Reshaping a nanobody's interface with a bacterial response regulator

The target is a response regulator transcription factor from Burkholderiales, possibly just one domain of it: MNVLIVDDNQAAADLLRELLALQDHAAHCSYTAQQAIDAAAETAFDAALVDLVLPDLPGAELARRMRDQAGNKPLLLIAISGYGADEPGGTTAPGLFDHHLQKPIDFEDLDRILAPPAAR

The starting binder is a nanobody: DVQLVESGGGLVQPGGSLRLSCAASGFDPNKYTLGWFRQAPGKEREFIGAIAWIAGSPRYAVSEKGRFTISRDNSKNTLYLQMNSLRPEDTAVYYCAAVRITVGGMENPGNWSYWGQGTLVTVSS

Structure prediction before any mutation:
């Protein structure tokens, strides 16, 4: 998959890219919401991992814009936060994100989410 | 059963070098991150760095200045810490630790599942 990583923690984003490459995913790191918007305008991504807390724009708002930009094209959106999906800091609009991962991100869980549907 | 056994600690003069080893057994290392912490007297455990076993690159604490190098030997399931240009403030008990491969929060000792017994490094004239 072509995967966009949006996380202002550069070391974490870079590690995610390295781990995803071991699973034959091409990953691009964006450390701000604006960088992610620019990258998505130039490249069609199959999936995006979006930190809900970003320096320039809330991650949920970025995700909404990415949904709008994708139109009818499939886009797997994964929220990343320090909170569980049912906690106040982790709650997002229903249907905006396909999955939620709480930090620290268990890579086996992410690998399972990105696996082809036939692998189920 | 998961075991992490550190070795290689001892007394070393300032400016010297030392290599620590951590022998890992009882788990599939390809599903784990292994790393090094140290604890100086009267201080909390301090993250040094780690490597996700299947990944090629170690990651270091933000404060690390390049004197320490982490590596692994897949054939021996052994993690190494090469310490160069040692200073008296490097005196500490050095711990090997393991956790399932995760991203974020490696600096927090509470996020790590398994710990070795520690090996003492003393840097003194």
């Amino acid at each position: 998959m072509n995967v966009l990583i949006v996380d202002d923690n550069q070391a974490a984003a870079d590690l995610l890219r390295e781990l995803l490459a071991l699973q034959d995913h091409a990953a691009h790191c964006s450390y701000t919401a604006q960088q992610a918007i620019d990258a998505a305008a130039e490249t069609a991504f199959d999936a995006a991992l979006v930190d809900l807390v970003l320096p320039d724009l809330p991650g949920a708002e970025l995700a909404r814009r990415m949904r709008d930009q994708a139109g009818n094209k499939p886009l797997l959106l994964i929220a990343i936060s320090g909170y569980g999906a049912d906690e106040p800091g982790g709650t997002t609009a229903p249907g905006l994100f396909d999955h939620h991962l709480q930090k620290p991100i268990d890579f086996e869980d992410l690998d399972r989410i990105l696996a082809p549907p036939a692998a189920r | 059963d998961v075991q992490l056994v550190e070795s290689g600690g001892g007394l070393v003069q300032p400016g010297g070098s030392l290599r620590l080893s951590c022998a890992a057994s009882g788990f599939d290392p390809n599903k784990y991150t292994l790393g090094w912490f140290r604890q100086a007297p009267g201080k909390e455990r301090e993250f040094i760095g780690a490597i996700a076993w299947i990944a090629g690159s170690p990651r270091y604490a933000v404060s690390e200045k390049g004197r320490f190098t982490i590596s692994r030997d897949n054939s021996k399931n052994t993690l190494y810490l090469q310490m160069n240009s040692l200073r008296p403030e490097d005196t500490a008990v050095y711990y090997c630790a393991a956790v399932r491969i995760t991203v974020g929060g490696m600096e927090n000792p509470g996020n790590w599942s398994y710990w070795g017994q520690g090996t003492l490094v003393t840097v003194s004239s």

Residues are numbered sequentially along each chain, not by an antibody scheme. The site on the target combines a helix bearing Ala12, Asp14, Leu15, Leu16, Glu18, Leu19 and Leu22 with a loop, Pro104 to Asp106, that leads into helical Phe107 and Glu108. The nanobody's CDR2 loop lies against the first helix, CDR3 spans that helix and the target loop, and Lys31 in CDR1 forms a salt bridge with target Glu108.

Every structure and every effect on binding here is computed, not measured. Each trial makes one mutation in the parent sequence, meaning the best design so far, and is judged against it.

Q: Binder Ala55, in CDR2, rests against target Glu18. Does Ala55→Phe make the predicted association less stable?

A: Yes, the modelled association becomes less stable, and alanine stays. The variant has no reliable bound arrangement, so its contacts cannot be read. A rigid aromatic ring may be hard to fit against this helix.

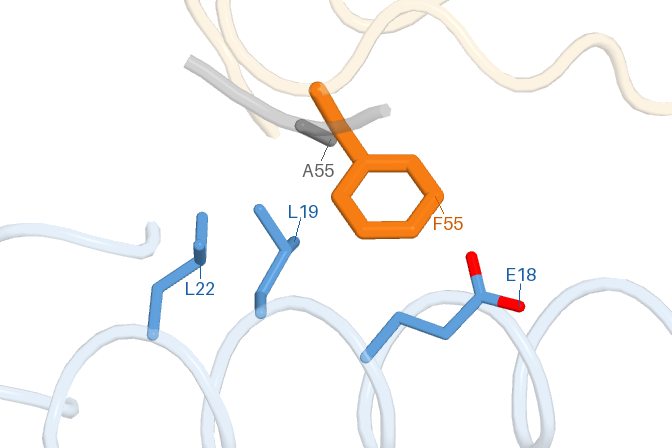
Ala55→Phe near target Glu18, Leu19 and Leu22, with the old side chain in gray, the new one in orange and target residues in blue. The close-ups each come from a single predicted structure, whose polar contacts are dashed; the text goes by what most predictions agree on, which may be fewer bonds.

Q: Starting again from binder Ala55 and its contact with target Glu18, does Ala55→Leu impair predicted binding?

A: No, it improves predicted binding, and Leu55 joins the parent sequence. Leucine keeps the Glu18 contact and reaches target Leu19 and Leu22, although binder Gly56 and Ser57 lose their backbone hydrogen bonds to Glu18. Covering more of the helix's hydrophobic face probably outweighs that loss.

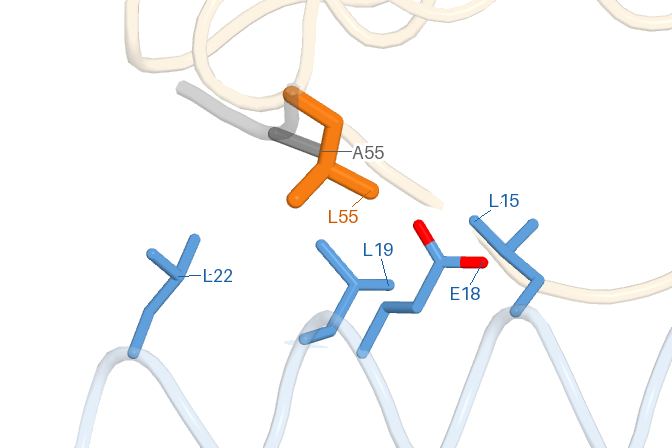
Ala55→Leu beside target Leu15, Glu18, Leu19 and Leu22.

Q: Binder Leu55 now touches target Glu18, Leu19 and Leu22. With Leu55→Trp, is the binder expected to hold on more firmly?

A: No, the predicted hold is far weaker, and leucine is kept. The variant cannot be placed on the target with confidence. Together with the phenylalanine result, this suggests room for a medium aliphatic side chain but a poor fit for broad rings.

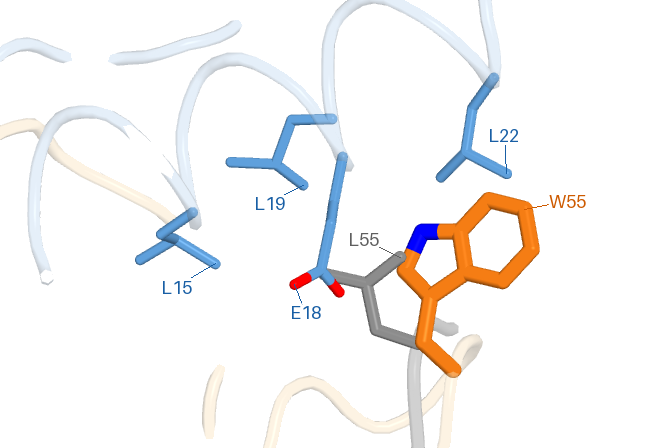
Leu55→Trp, laid onto the parent's pose, with target Leu15, Glu18, Leu19 and Leu22.

Q: In CDR3, binder Arg100 forms salt bridges with target Asp106 and Glu108. Does Arg100→Lys destabilize the modelled complex?

A: No, computed stability is about the same, and the parent sequence keeps arginine. Lysine pairs only with Glu108, and binder Thr102 loses touch with Asp106. A positive charge near this acidic patch may matter more than the exact pairing.

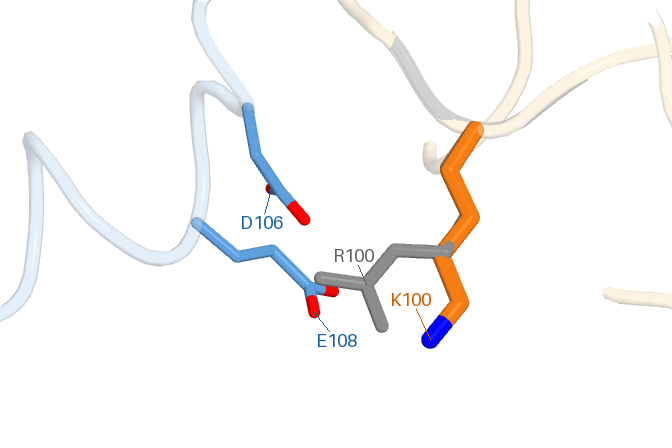
Arg100→Lys with target Asp106 and Glu108.

Q: Binder Ile101 lies against target Leu19 and shares a backbone hydrogen bond with target Phe107. Does Ile101→Met impair predicted binding?

A: Yes, predicted binding is severely impaired, so isoleucine remains. No dependable pose emerges. Methionine is also hydrophobic, but it is longer, unbranched and more flexible, which suggests that shape matters here as well as oiliness.

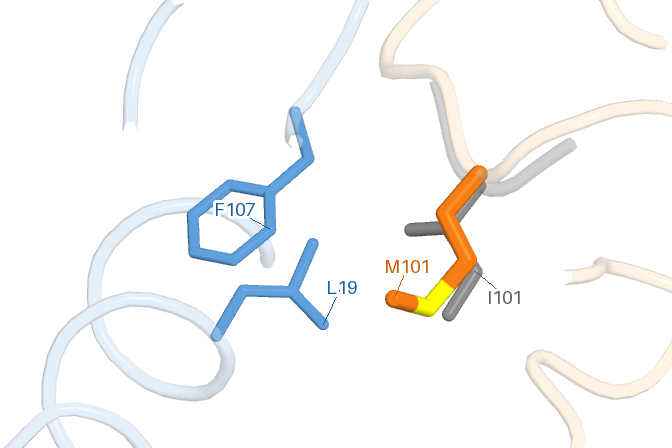
Ile101→Met near target Leu19 and Phe107.

Q: Farther along CDR3, binder Asn111 contacts target Pro104. Would Asn111→Tyr give a firmer predicted hold?

A: No, the modelled binder holds about as firmly as before, and the mutation is not carried forward. Tyrosine also meets Pro104 and finds no other partner, so its larger surface seems to add little.

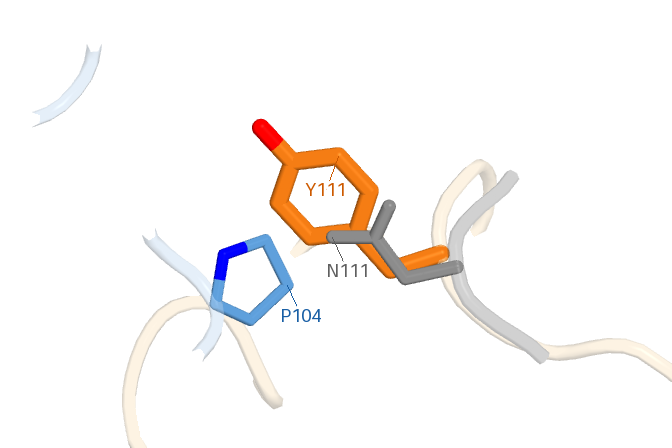
Asn111→Tyr next to target Pro104.

Q: Binder Thr102 sits against target Ile105 and Asp106. Does Thr102→Ile make the computed association less stable?

A: No, the association is predicted to be far more stable, and Ile102 enters the parent sequence. It contacts target Pro104 and Ile105 and no longer Asp106, while binder Asn111 loses its contact with Pro104. Isoleucine keeps threonine's branching next to the backbone but replaces the hydroxyl with hydrocarbon, which probably suits this nonpolar stretch of loop.

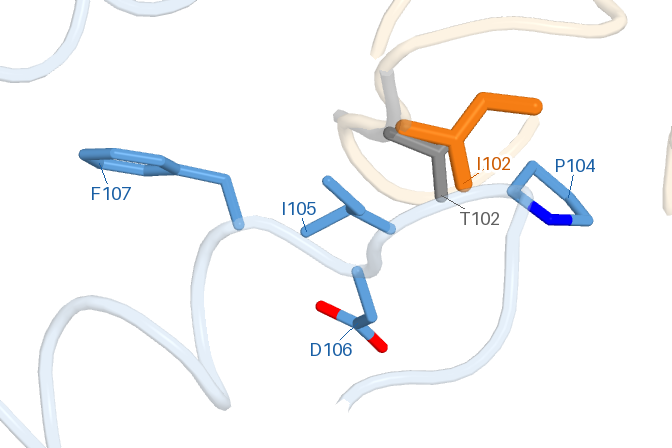
Thr102→Ile alongside target Pro104, Ile105, Asp106 and Phe107.

Q: In this parent sequence, binder Ile101 touches both target Leu19 and Phe107 and retains its backbone bond to Phe107. Is Ile101→Gly expected to impair binding?

A: Yes, computed binding is much worse, and Ile101 stays. The variant's position on the target is uncertain. Glycine can still make backbone hydrogen bonds in principle, so the likely costs are the missing side chain and a floppier loop.

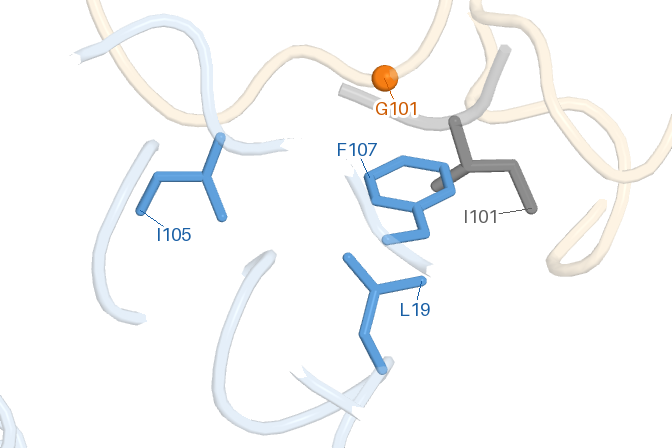
Ile101→Gly with target Leu19, Ile105 and Phe107.

Q: Binder Val103 nestles against target Ala12, Leu15 and Leu16, with a backbone hydrogen bond to target Ile105. With Val103→Ile, does the modelled binder hold on more firmly?

A: Yes, the predicted hold is firmer, and Ile103 is carried forward. It preserves those interactions and adds packing against Ile105, so the extra carbon plausibly fills spare room between helix and loop. Elsewhere, binder Lys31 regains the salt bridge to target Glu108 seen in the starting design.

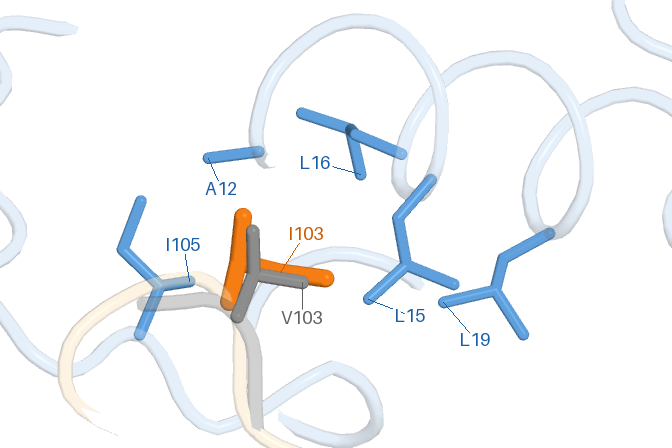
Val103→Ile among target Ala12, Leu15, Leu16, Leu19 and Ile105.

Q: Binder Ile102 contacts target Pro104 and Ile105. With Ile103 now beside it, does the reversal Ile102→Thr make the predicted association less stable?

A: Yes, modelled stability falls sharply, and Ile102 is retained. Threonine touches only Ile105, while binder Ile103 trades target Leu15 for Leu19 and Phe107. Isoleucine is thus favored at 102 with either neighbor, probably because it covers the target loop with nonpolar surface.

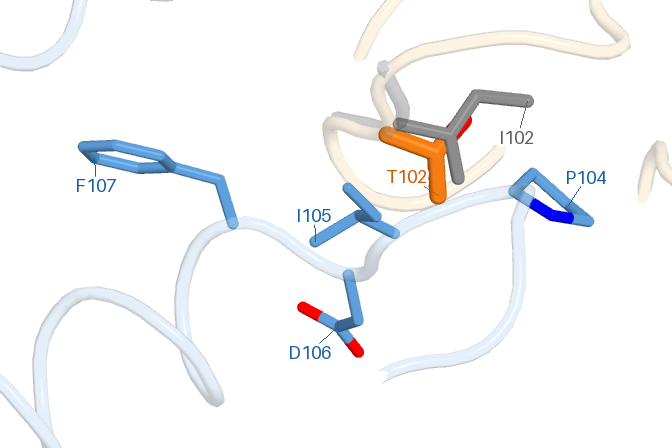
Ile102→Thr beside target Pro104, Ile105, Asp106 and Phe107.

Q: Binder Gly105, in CDR3, makes no consistent contact with the target. Does Gly105→Thr impair predicted binding?

A: Yes, predicted binding suffers greatly, and glycine stays. There is no trustworthy pose, and contacts do not explain the result. The loop may need a backbone bend or a tight clearance that glycine allows and threonine does not.

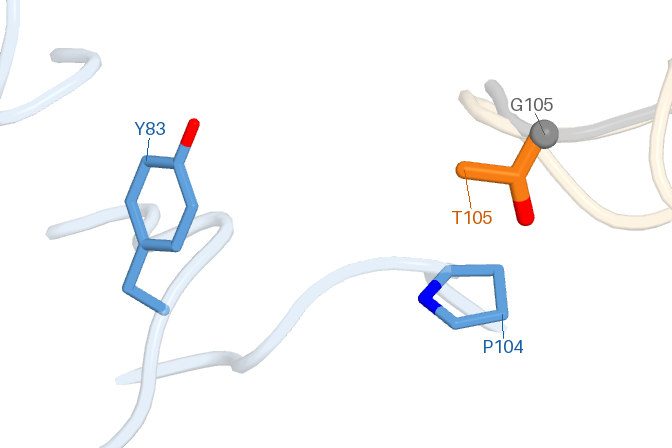
Gly105→Thr with target Tyr83 and Pro104.

Q: Back in CDR2, binder Arg59 leans on target Leu15 and forms a salt bridge with target Glu18. Would Arg59→Lys tighten the predicted grip?

A: No, the computed grip is looser, so arginine remains. Lysine keeps the salt bridge but loses the Leu15 contact. Arginine's longer side chain and flat tip apparently supply useful packing in addition to charge.

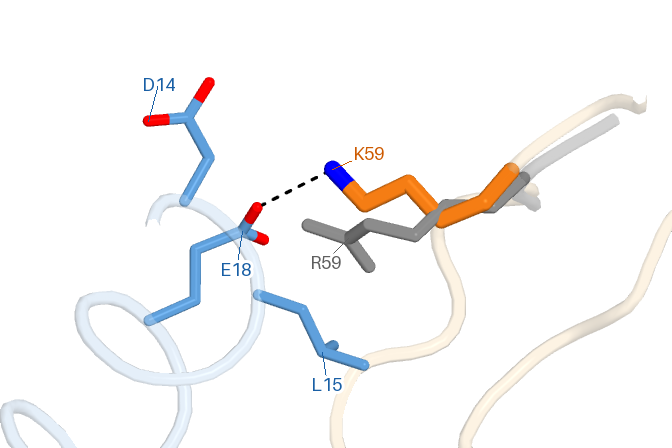
Arg59→Lys near target Asp14, Leu15 and Glu18.

Q: Binder Gly104 only grazes target Ala12 and Pro104. Does Gly104→Arg destabilize the modelled complex?

A: Yes, the complex is predicted to be far less stable, and the parent sequence is unchanged. The variant finds no convincing bound position. A long, charged side chain may crowd the target here, or the loop may depend on glycine's backbone freedom.

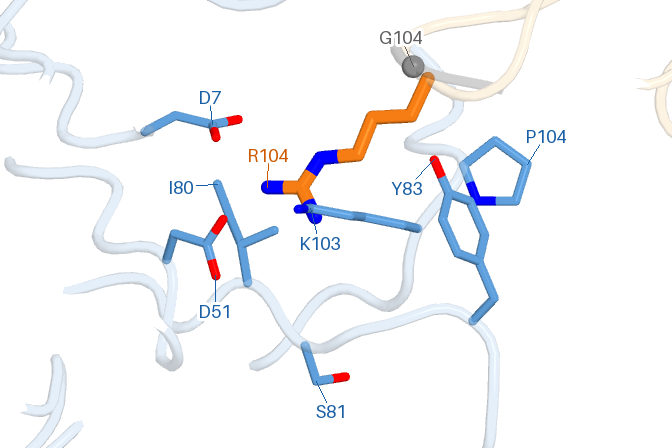
Gly104→Arg, laid onto the parent's pose, with target residues including Asp7, Asp51, Tyr83, Lys103 and Pro104.

Q: Binder Ile101 still meets target Leu19 and Phe107, with a backbone bond to the latter. Does Ile101→Phe impair computed binding?

A: Yes, predicted binding is much weaker, and isoleucine is kept. Phenylalanine retains the same partners and the hydrogen bond, so its own contacts do not explain the drop. Binder Ile102 does lose its contact with target Ile105, hinting that the ring disturbs the neighboring fit.

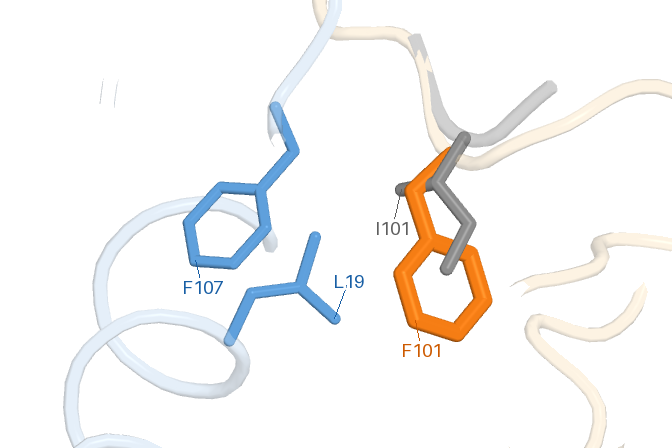
Ile101→Phe against target Leu19 and Phe107.

Q: Binder Ile103 touches target Ala12, Leu15, Leu16 and Ile105, and bonds to the Ile105 backbone. With Ile103→Thr, is the binder expected to hold on more firmly?

A: No, it is predicted to hold far less firmly, and Ile103 stays. No reliable arrangement is available to inspect. Threonine probably underfills the space and brings a hydroxyl into hydrophobic surroundings, where shedding water is costly.

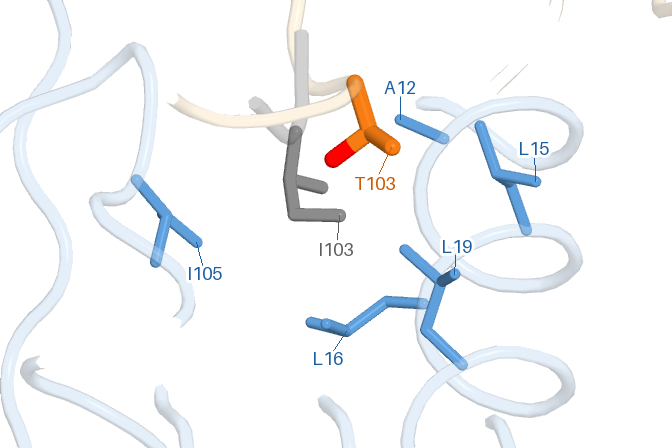
Ile103→Thr among target Ala12, Leu15, Leu16, Leu19 and Ile105.

The best design overall carries Ala55→Leu, Thr102→Ile and Val103→Ile. Its interface is modelled with confidence, and its predicted binding is far better than that of the starting nanobody.

Its sequence is: DVQLVESGGGLVQPGGSLRLSCAASGFDPNKYTLGWFRQAPGKEREFIGAIAWILGSPRYAVSEKGRFTISRDNSKNTLYLQMNSLRPEDTAVYYCAAVRIIIGGMENPGNWSYWGQGTLVTVSS

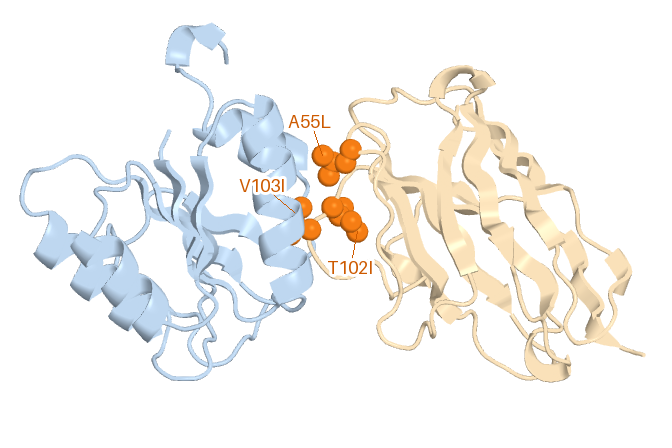
The final complex, with the target in pale blue, the binder in pale orange and the side chains that differ from the start as orange spheres.

Against this target, the predictions favor a run of branched aliphatic side chains in CDR3. Binder Ile101 covers target Leu19 and Phe107, Ile102 lies on target Pro104 and Ile105, and Ile103 fits among target Ala12, Leu15, Leu16 and Ile105. Backbone hydrogen bonds to target Ile105 and Phe107 align this stretch. In CDR2, leucine at 55 extends the hydrophobic contact along the helix, joining binder Ile54 on target Leu22.

Around that core, the favored design sets positive charges against the target's acids. Binder Arg59 pairs with target Glu18 and does better than lysine, while binder position 100 accepts either residue and shares target Glu108 with Lys31. The predictions argue against aromatic rings at binder positions 55 and 101, methionine or glycine at 101, and threonine at 102 or 103. They also favor keeping binder Gly104 and Gly105 despite their minimal contact, though only one replacement is tested at each.